# Reshaping a nanobody against the antidote protein HigA

The target is a bacterial HigA family addiction module antidote protein.

Target sequence: MFRRAVHPGEILQGELAELDVTPTEFARQVDVPPNRVSQIIAGKRSVTSDTALRFGHWFGVDPQFWLNLQAQFDLAAAEESVGAAVRALPTAPNLS

Starting nanobody, numbered sequentially along the chain: QVQLQESGGGLVQAGGSLRLSCAASGRTSDIVIMGWYRQAPGKERELVATIILRATAYYADSVRGRFTIARDNAKNTVYLQMNSLNPEDTAVYYCNAVSLGSRPGGFDEYWGQGTQVTVSS

Here is the predicted structure of the unmutated complex.
């Protein structure tokens, strides 16, 4: 699996390049503003559920793929930012 | 459930080439990533190359420029073209596949049995 968290935009960029589809034309085909696609490719904007549906439909892949990538990226970023502080917090008591 | 079958390994002289193949069978419609890892004796298994969806490829630095990964979606098969082989490439090569998991946010991993590649000087 990935050894580093990969932003969905990196995958999007690679796939569009292989298909010889510009980000602007892709944005038109999935009916979103071109700046949304460019910001996702740059890693500055998250893939939300609406965007995941549009990407999933266009690529012919379950939209969950895009959401899973985004979730893993976000969690890795959060871990780097607050992981140590969170691990110092208490946990819930055992239920058994 | 996904089953992976590697082929194409063997003995080759340094400077030579080999092409590995990995055919996926079973529930293949959910496979989103395929790739190759290798493990030399006494070393940890390491990533060699992956291909995501149809085309997005990543390579370990040690193989960049010498190895090429490609996927034939119609055959559910991934290939690793290995050129300019050297003795340090000697390892068991494992095919890997990643599918969307049974739970949201999850992925399932599958592994082949491995194929030996031996590069003689």
């Amino acid at each position: 699996m990935f050894r580093r968290a990969v932003h969905p935009g990196e995958i999007l960029q690679g796939e569009l390049a292989e298909l010889d589809v510009t980000p602007t034309e892709f944005a038109r085909q999935v009916d979103v503003p071109p700046n949304r696609v460019s910001q996702i490719i740059a890693g500055k904007r998250s893939v939300t559920s609406d965007t995941a549906l549009r990407f999933g439909h266009w690529f012919g892949v379950d939209p969950q793929f895009w959401l899973n990538l985004q979730a893993q990226f976000d969690l890795a970023a959060a871990e780097e930012s607050v992981g140590a502080a969170v691990r110092a917090l208490p946990t819930a008591p055992n239920l058994s | 459930q996904v089953q992976l079958q590697e082929s194409g390994g063997g003995l080759v002289q340094a400077g030579g080439s080999l092409r590995l193949s990995c055919a996926a069978s079973g529930r293949t419609s959910d496979i989103v990533i395929m790739g190759w890892y290798r493990q030399a004796p006494g070393k940890e298994r390491e990533l060699v190359a992956t291909i995501i969806l149809r085309a997005t490829a990543y390579y370990a630095d040690s193989v960049r420029g010498r190895f090429t990964i490609a996927r034939d979606n119609a055959k559910n098969t991934v290939y690793l073209q290995m050129n300019s082989l050297n003795p340090e490439d000697t390892a068991v090569y494992y095919c890997n596949a990643v599918s969307l998991g049974s739970r949201p946010g999850g992925f399932d991993e599958y592994w082949g049995q491995g194929t030996q590649v031996t590069v003689s000087s």

Every structure here is computed, and every verdict on binding comes from a prediction, not a measurement.

## CDR2 and CDR3 along the target's helices

Round 1 swaps I to K at position 52, in CDR2, and the nanobody is predicted to bind just like the starting design, our template. The isoleucine rests against the target's F2, I11 and F65, whereas the lysine lies along E15 and forms a salt bridge with E18. The pose shifts, and the binder's T56 gives up hydrogen bonds to target E15, so gains and losses probably cancel.

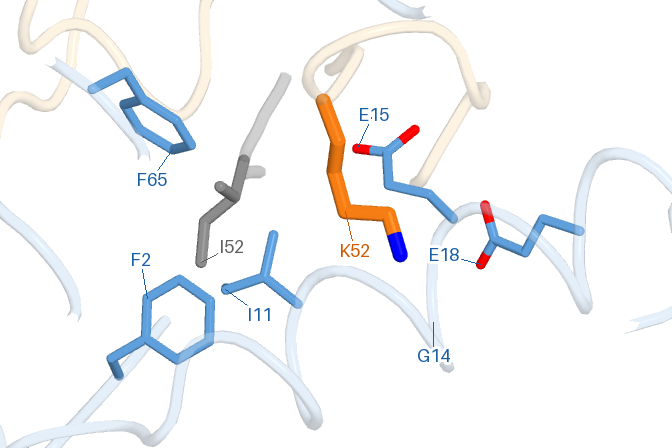
I to K at position 52 near target F2, I11, E15, E18 and F65, with the old side chain gray, the new one orange and target residues blue. Each close-up shows one of several predicted models, with close polar atoms joined by dashes; only those that persist from model to model count as bonds in the text.

Round 2 tries L to T at position 100, in CDR3, and computed affinity is unchanged. The shorter threonine no longer reaches target D62 but still meets Q64 and F65, suggesting that the leucine's extra reach adds little.

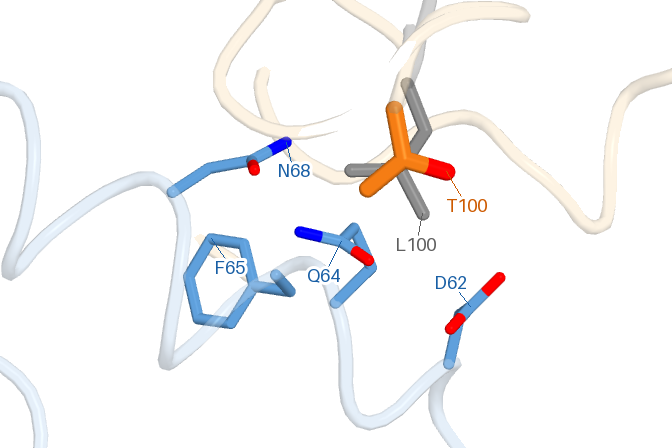
L to T at position 100, beside target D62, Q64 and F65.

In round 3, the model suggests that G to A at position 106 leaves affinity where it was. This CDR3 residue hydrogen-bonds to target N68 through its backbone, which alanine does as well as glycine.

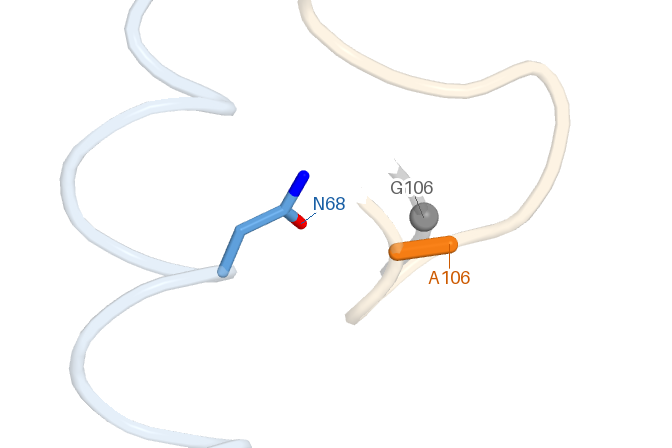
G to A at position 106, next to target N68.

With T to K at position 56, round 4 is expected to bind about as tightly as the template. The lysine keeps a backbone hydrogen bond to target E15 and leans on G14, but loses the threonine's other bonds to E15. The pose moves, pulling binder V32 and I52 off target F65 while binder D30 finds N68. A positive charge beside this acidic helix brings no evident benefit.

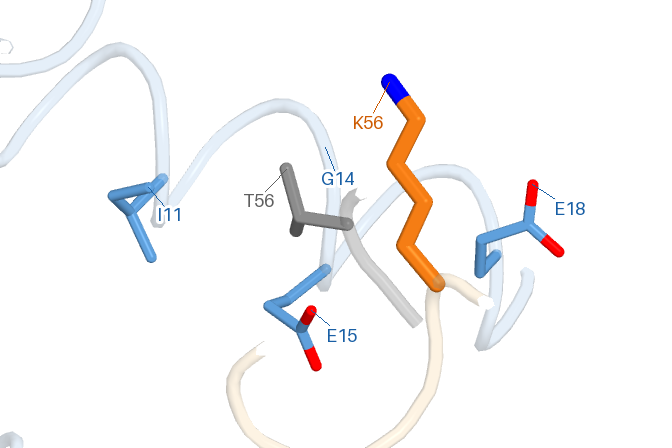
T to K at position 56, with target I11, G14, E15 and E18.

Round 5 pairs A to I at position 55 with Y to H at position 58, and predicted affinity again holds level. In a shifted pose, residue 55 leaves target E15 and E18 for the hydrophobic L19 and F59. Residue 58 leaves E10 and I11 to hydrogen-bond with E15 and touch E18. It looks like an even trade, and the starting design remains the template.

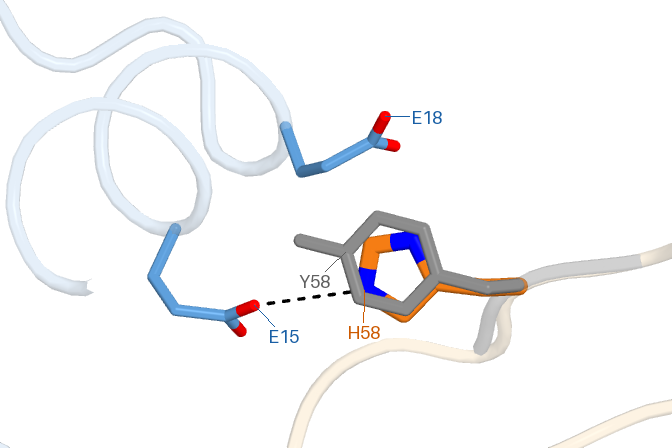
Y to H at position 58 near target E15 and E18, with the old binder laid onto the new pose.

## CDR1 and CDR3 around target F65

In round 6, the model suggests that V to Y at position 32, in CDR1, leaves affinity far higher than before. The valine touches only target F65. The tyrosine keeps that contact, extends over the loop residues V61 and D62, and hydrogen-bonds to the D62 backbone. A long ring with a polar tip seems well matched to a hydrophobic patch edged by exposed backbone. Binder I33 and T56 also gain contacts, and this design becomes the template.

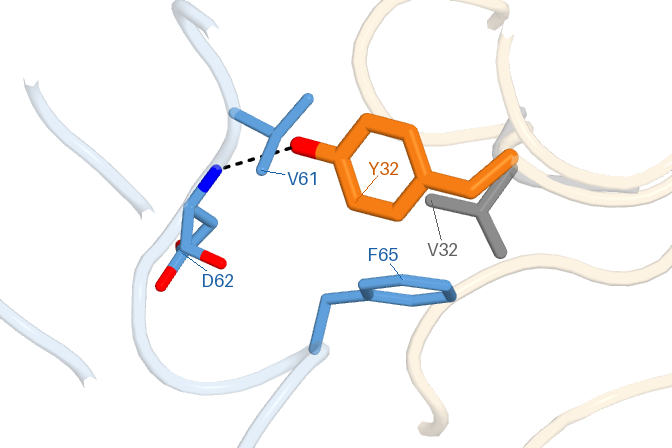
V to Y at position 32, with target V61, D62 and F65.

Round 7 swaps F to I at position 107, in CDR3, and the variant is predicted to bind far more loosely. The phenylalanine spreads across target M1, F65, N68, L69 and Q72, while the isoleucine reaches only M1. Binder Y32 also loses its hold on V61 and D62. Hydrophobicity alone is apparently not enough here.

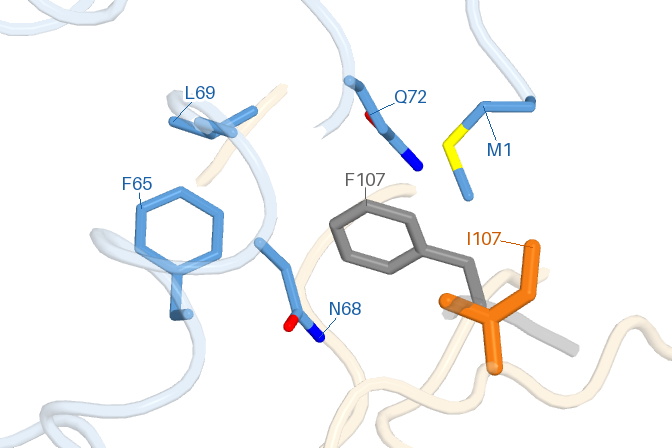
F to I at position 107, among target M1, F65, N68, L69 and Q72.

Computed affinity following F to W at position 107, in round 8, turns out higher. The tryptophan still covers target M1, F65, N68 and L69, and now hydrogen-bonds to Q72. The indole offers both a broad face and a donor, which plausibly suits this partly polar helix surface. W107 joins Y32 in the template.

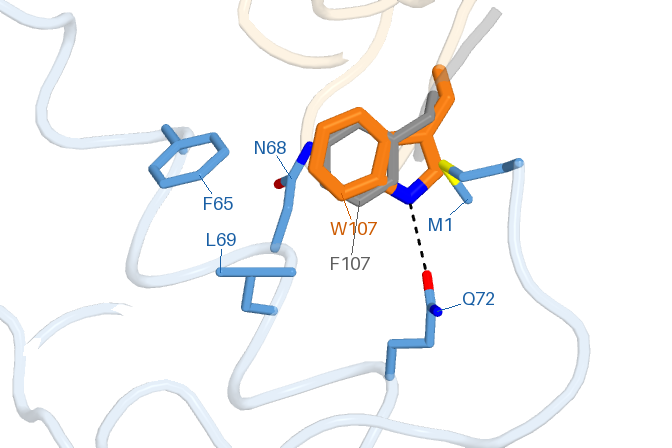
F to W at position 107, among target M1, F65, N68, L69 and Q72.

Round 9 combines Y to V at position 32 with R to D at position 54, and the model suggests much lower affinity. No reliable complex emerges, so there are no new contacts to read. In the template, Y32 holds the target's V61–D62 loop, and R54 touches L19 and bonds to E15 through its backbone. The valine undoes an earlier gain, and the aspartate may be repelled by target E15 and E18, but their effects cannot be separated.

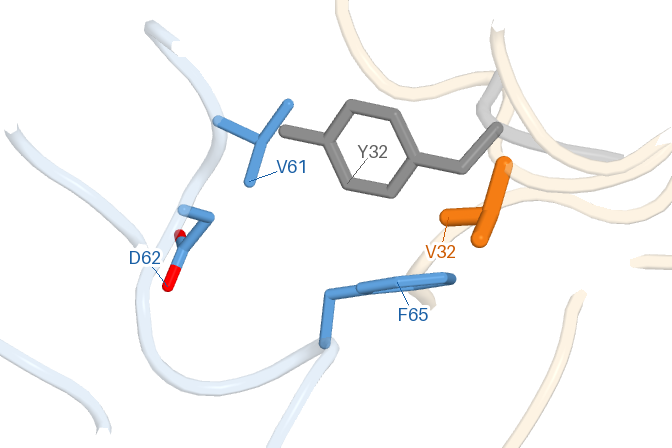
Y to V at position 32 near target V61, D62 and F65, with the variant laid onto the earlier design's pose.

With Y to L at position 32 and P to Y at position 104, round 10 is expected to bind much more weakly. The pose changes, and the leucine sits on target F2, I11 and F65, with no hydrogen bond to D62. In CDR3, where the proline has no stable contact, the new tyrosine reaches target L75, A76 and E79. That added surface does not seem to offset the losses, which include binder I33 and I52 leaving F65.

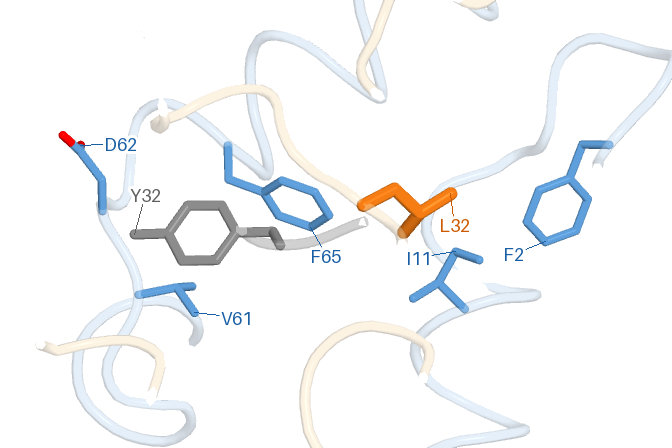
Y to L at position 32, with target F2, I11, V61, D62 and F65.

Round 11 brings Y to D at position 32 and L to P at position 53, and predicted affinity falls steeply. The model cannot place this variant with confidence. The template's L53, in CDR2, nestles among target I11, E15, F65 and W66. Proline could distort that loop, and an aspartate replacing Y32 would put a negative charge near target D62, so either swap could be responsible.

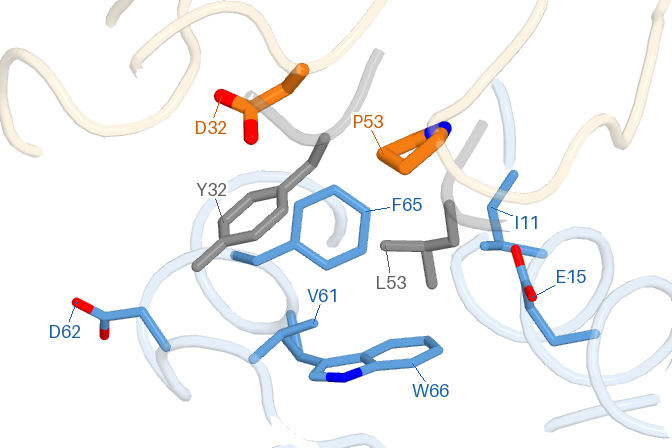
L to P at position 53 and Y to D at position 32, with target I11, E15, V61, D62, F65 and W66.

In round 12, the model suggests that L to M at position 53, with V to W at position 98, leaves affinity about the same. The flexible methionine keeps the leucine's partners and adds target F59. The tryptophan, in CDR3, touches only target M1, as the valine does. Elsewhere, binder I33 and T56 shed contacts and binder D30 approaches the like-charged target D62, perhaps offsetting any gain.

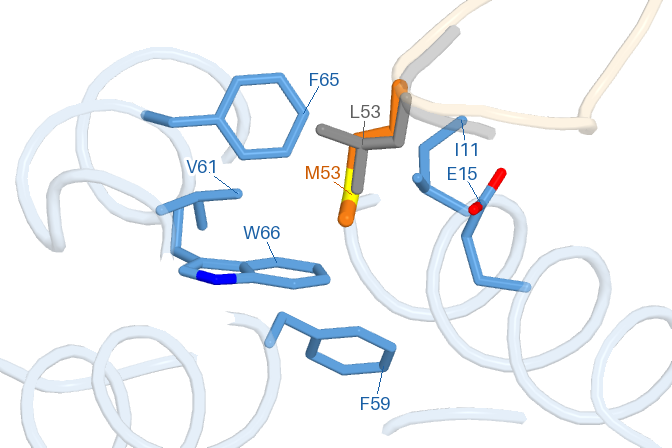
L to M at position 53, among target I11, E15, F59, F65 and W66.

Round 13 swaps W to H at position 107, and the nanobody is predicted to bind far less tightly. The histidine only grazes target M1, abandoning F65, N68, L69 and Q72. As with isoleucine here, binder Y32 slips off V61 and D62, which hints that a large ring at 107 helps seat CDR1 too. Histidine is aromatic, but probably too small and polar.

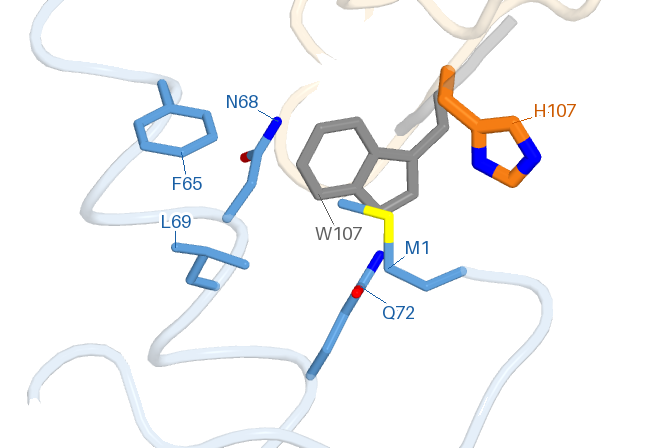
W to H at position 107, with target M1, F65, N68, L69 and Q72.

## CDR2 and the target's N-terminal stretch

Round 14 makes I to Y at position 52 together with Y to F at position 58, and computed affinity turns out higher. Residue 52 keeps target I11 but exchanges F2 and F65 for V6 and L69. Residue 58 gives up its hydrogen bond to E10 and lies against R4, V6, E10 and I11. Target R3 now meets binder I33 and forms a salt bridge with binder E109. The rings may make a better cover for V6 and I11, though neither swap can be credited alone. Both enter the template.

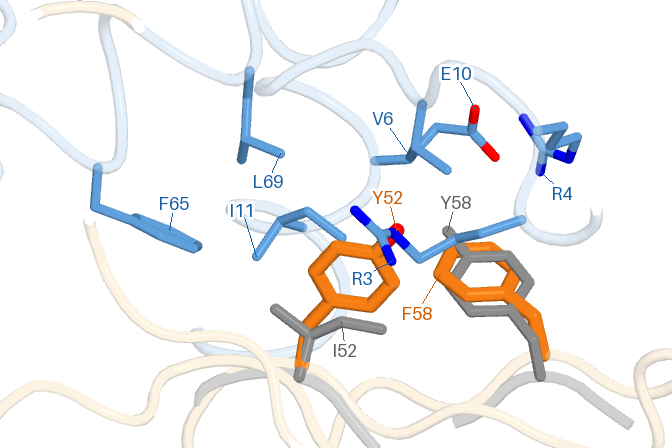
I to Y at position 52 and Y to F at position 58, with target R3, R4, V6, E10, I11 and L69.

In round 15, the model suggests that Y to M at position 52, with L to V at position 53, leaves affinity far lower. No trustworthy pose is found. Together the swaps remove the ring over target V6, I11 and L69 and shorten the side chain that reaches F65 and W66. Poorer filling of this hydrophobic surface is a reasonable guess, without contacts to confirm it.

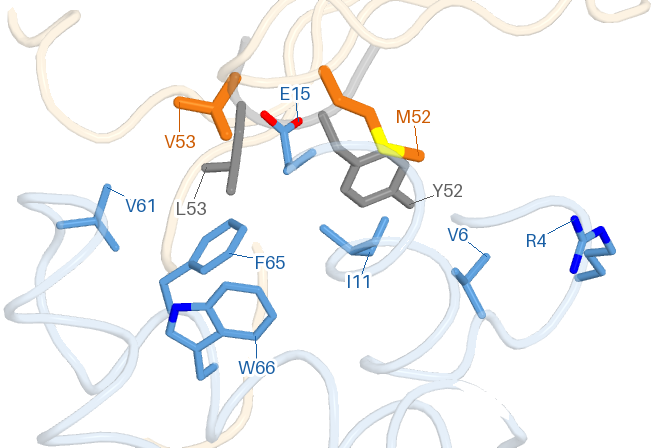
Y to M at position 52 and L to V at position 53, with target V6, I11, E15, F65 and W66.

## CDR3 beside target N68

With G to T at position 106, round 16 is expected to bind just like the template. The backbone hydrogen bond to target N68 survives, as it does with alanine, so the side chain seems to matter little among these small residues.

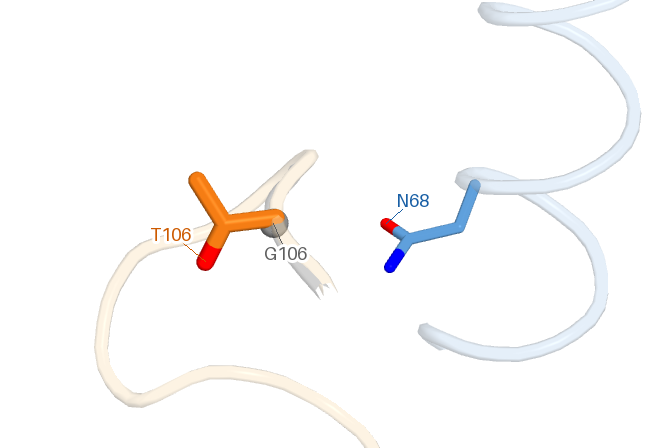
G to T at position 106, next to target N68.

Predicted affinity following W to N at position 107, in round 17, is lower. The asparagine only brushes target N68 and Q72, losing the tryptophan's contact with F65 and L69 and its hydrogen bond to Q72. Binder Y32 also loses packing against target D62, and binder L100 leaves F65. A small polar group appears unable to stand in for the ring.

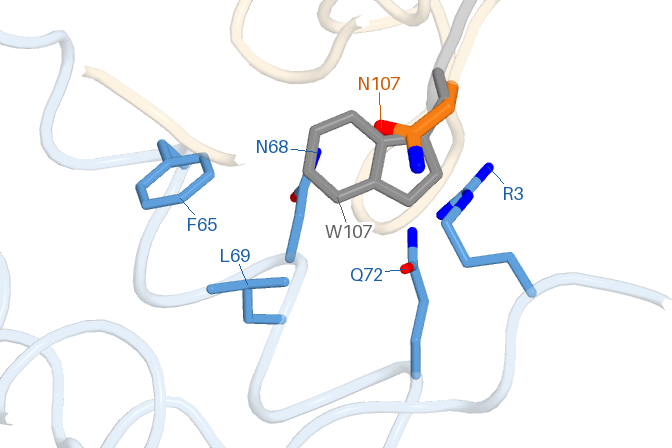
W to N at position 107, with target F65, N68, L69 and Q72.

## What this target asks of a binder

The best design is the one from round 14, which carries Y32, Y52, F58 and W107. Its interface is modelled with confidence, and it is predicted to bind far more tightly than the starting nanobody.

Its sequence: QVQLQESGGGLVQAGGSLRLSCAASGRTSDIYIMGWYRQAPGKERELVATIYLRATAFYADSVRGRFTIARDNAKNTVYLQMNSLNPEDTAVYYCNAVSLGSRPGGWDEYWGQGTQVTVSS

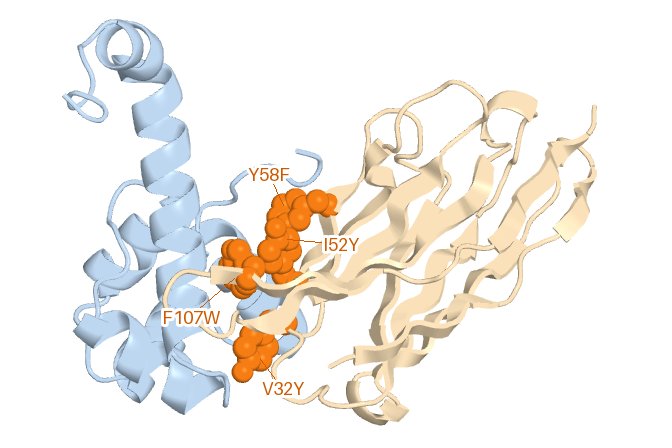
The whole final complex, with the target pale blue, the binder pale orange and the side chains that differ from the start as orange spheres.

The predictions favor large aromatics around the target's hydrophobic patch of V6, I11, F65, W66 and L69. The clearest preferences are tyrosine at binder position 32, spanning F65 and the D62 backbone, and tryptophan at 107, covering F65 and L69 while bonding to Q72. In CDR2 they favor Y52 and F58 as a pair, with leucine, or possibly methionine, at 53.

Polar contacts surround this core: binder residues 54 to 56 bond to target E15, the backbone at 105 and 106 to N68, and E109 to R3. Position 106 accepts alanine or threonine and position 100 accepts threonine, while lysine at 52 or 56 brings no predicted gain.

Above all, the predictions argue against smaller side chains at 107 and against giving up Y32. Aspartate at 32 or 54, proline or valine at 53, methionine at 52 and tyrosine at 104 also warrant caution, though each is seen only alongside another swap.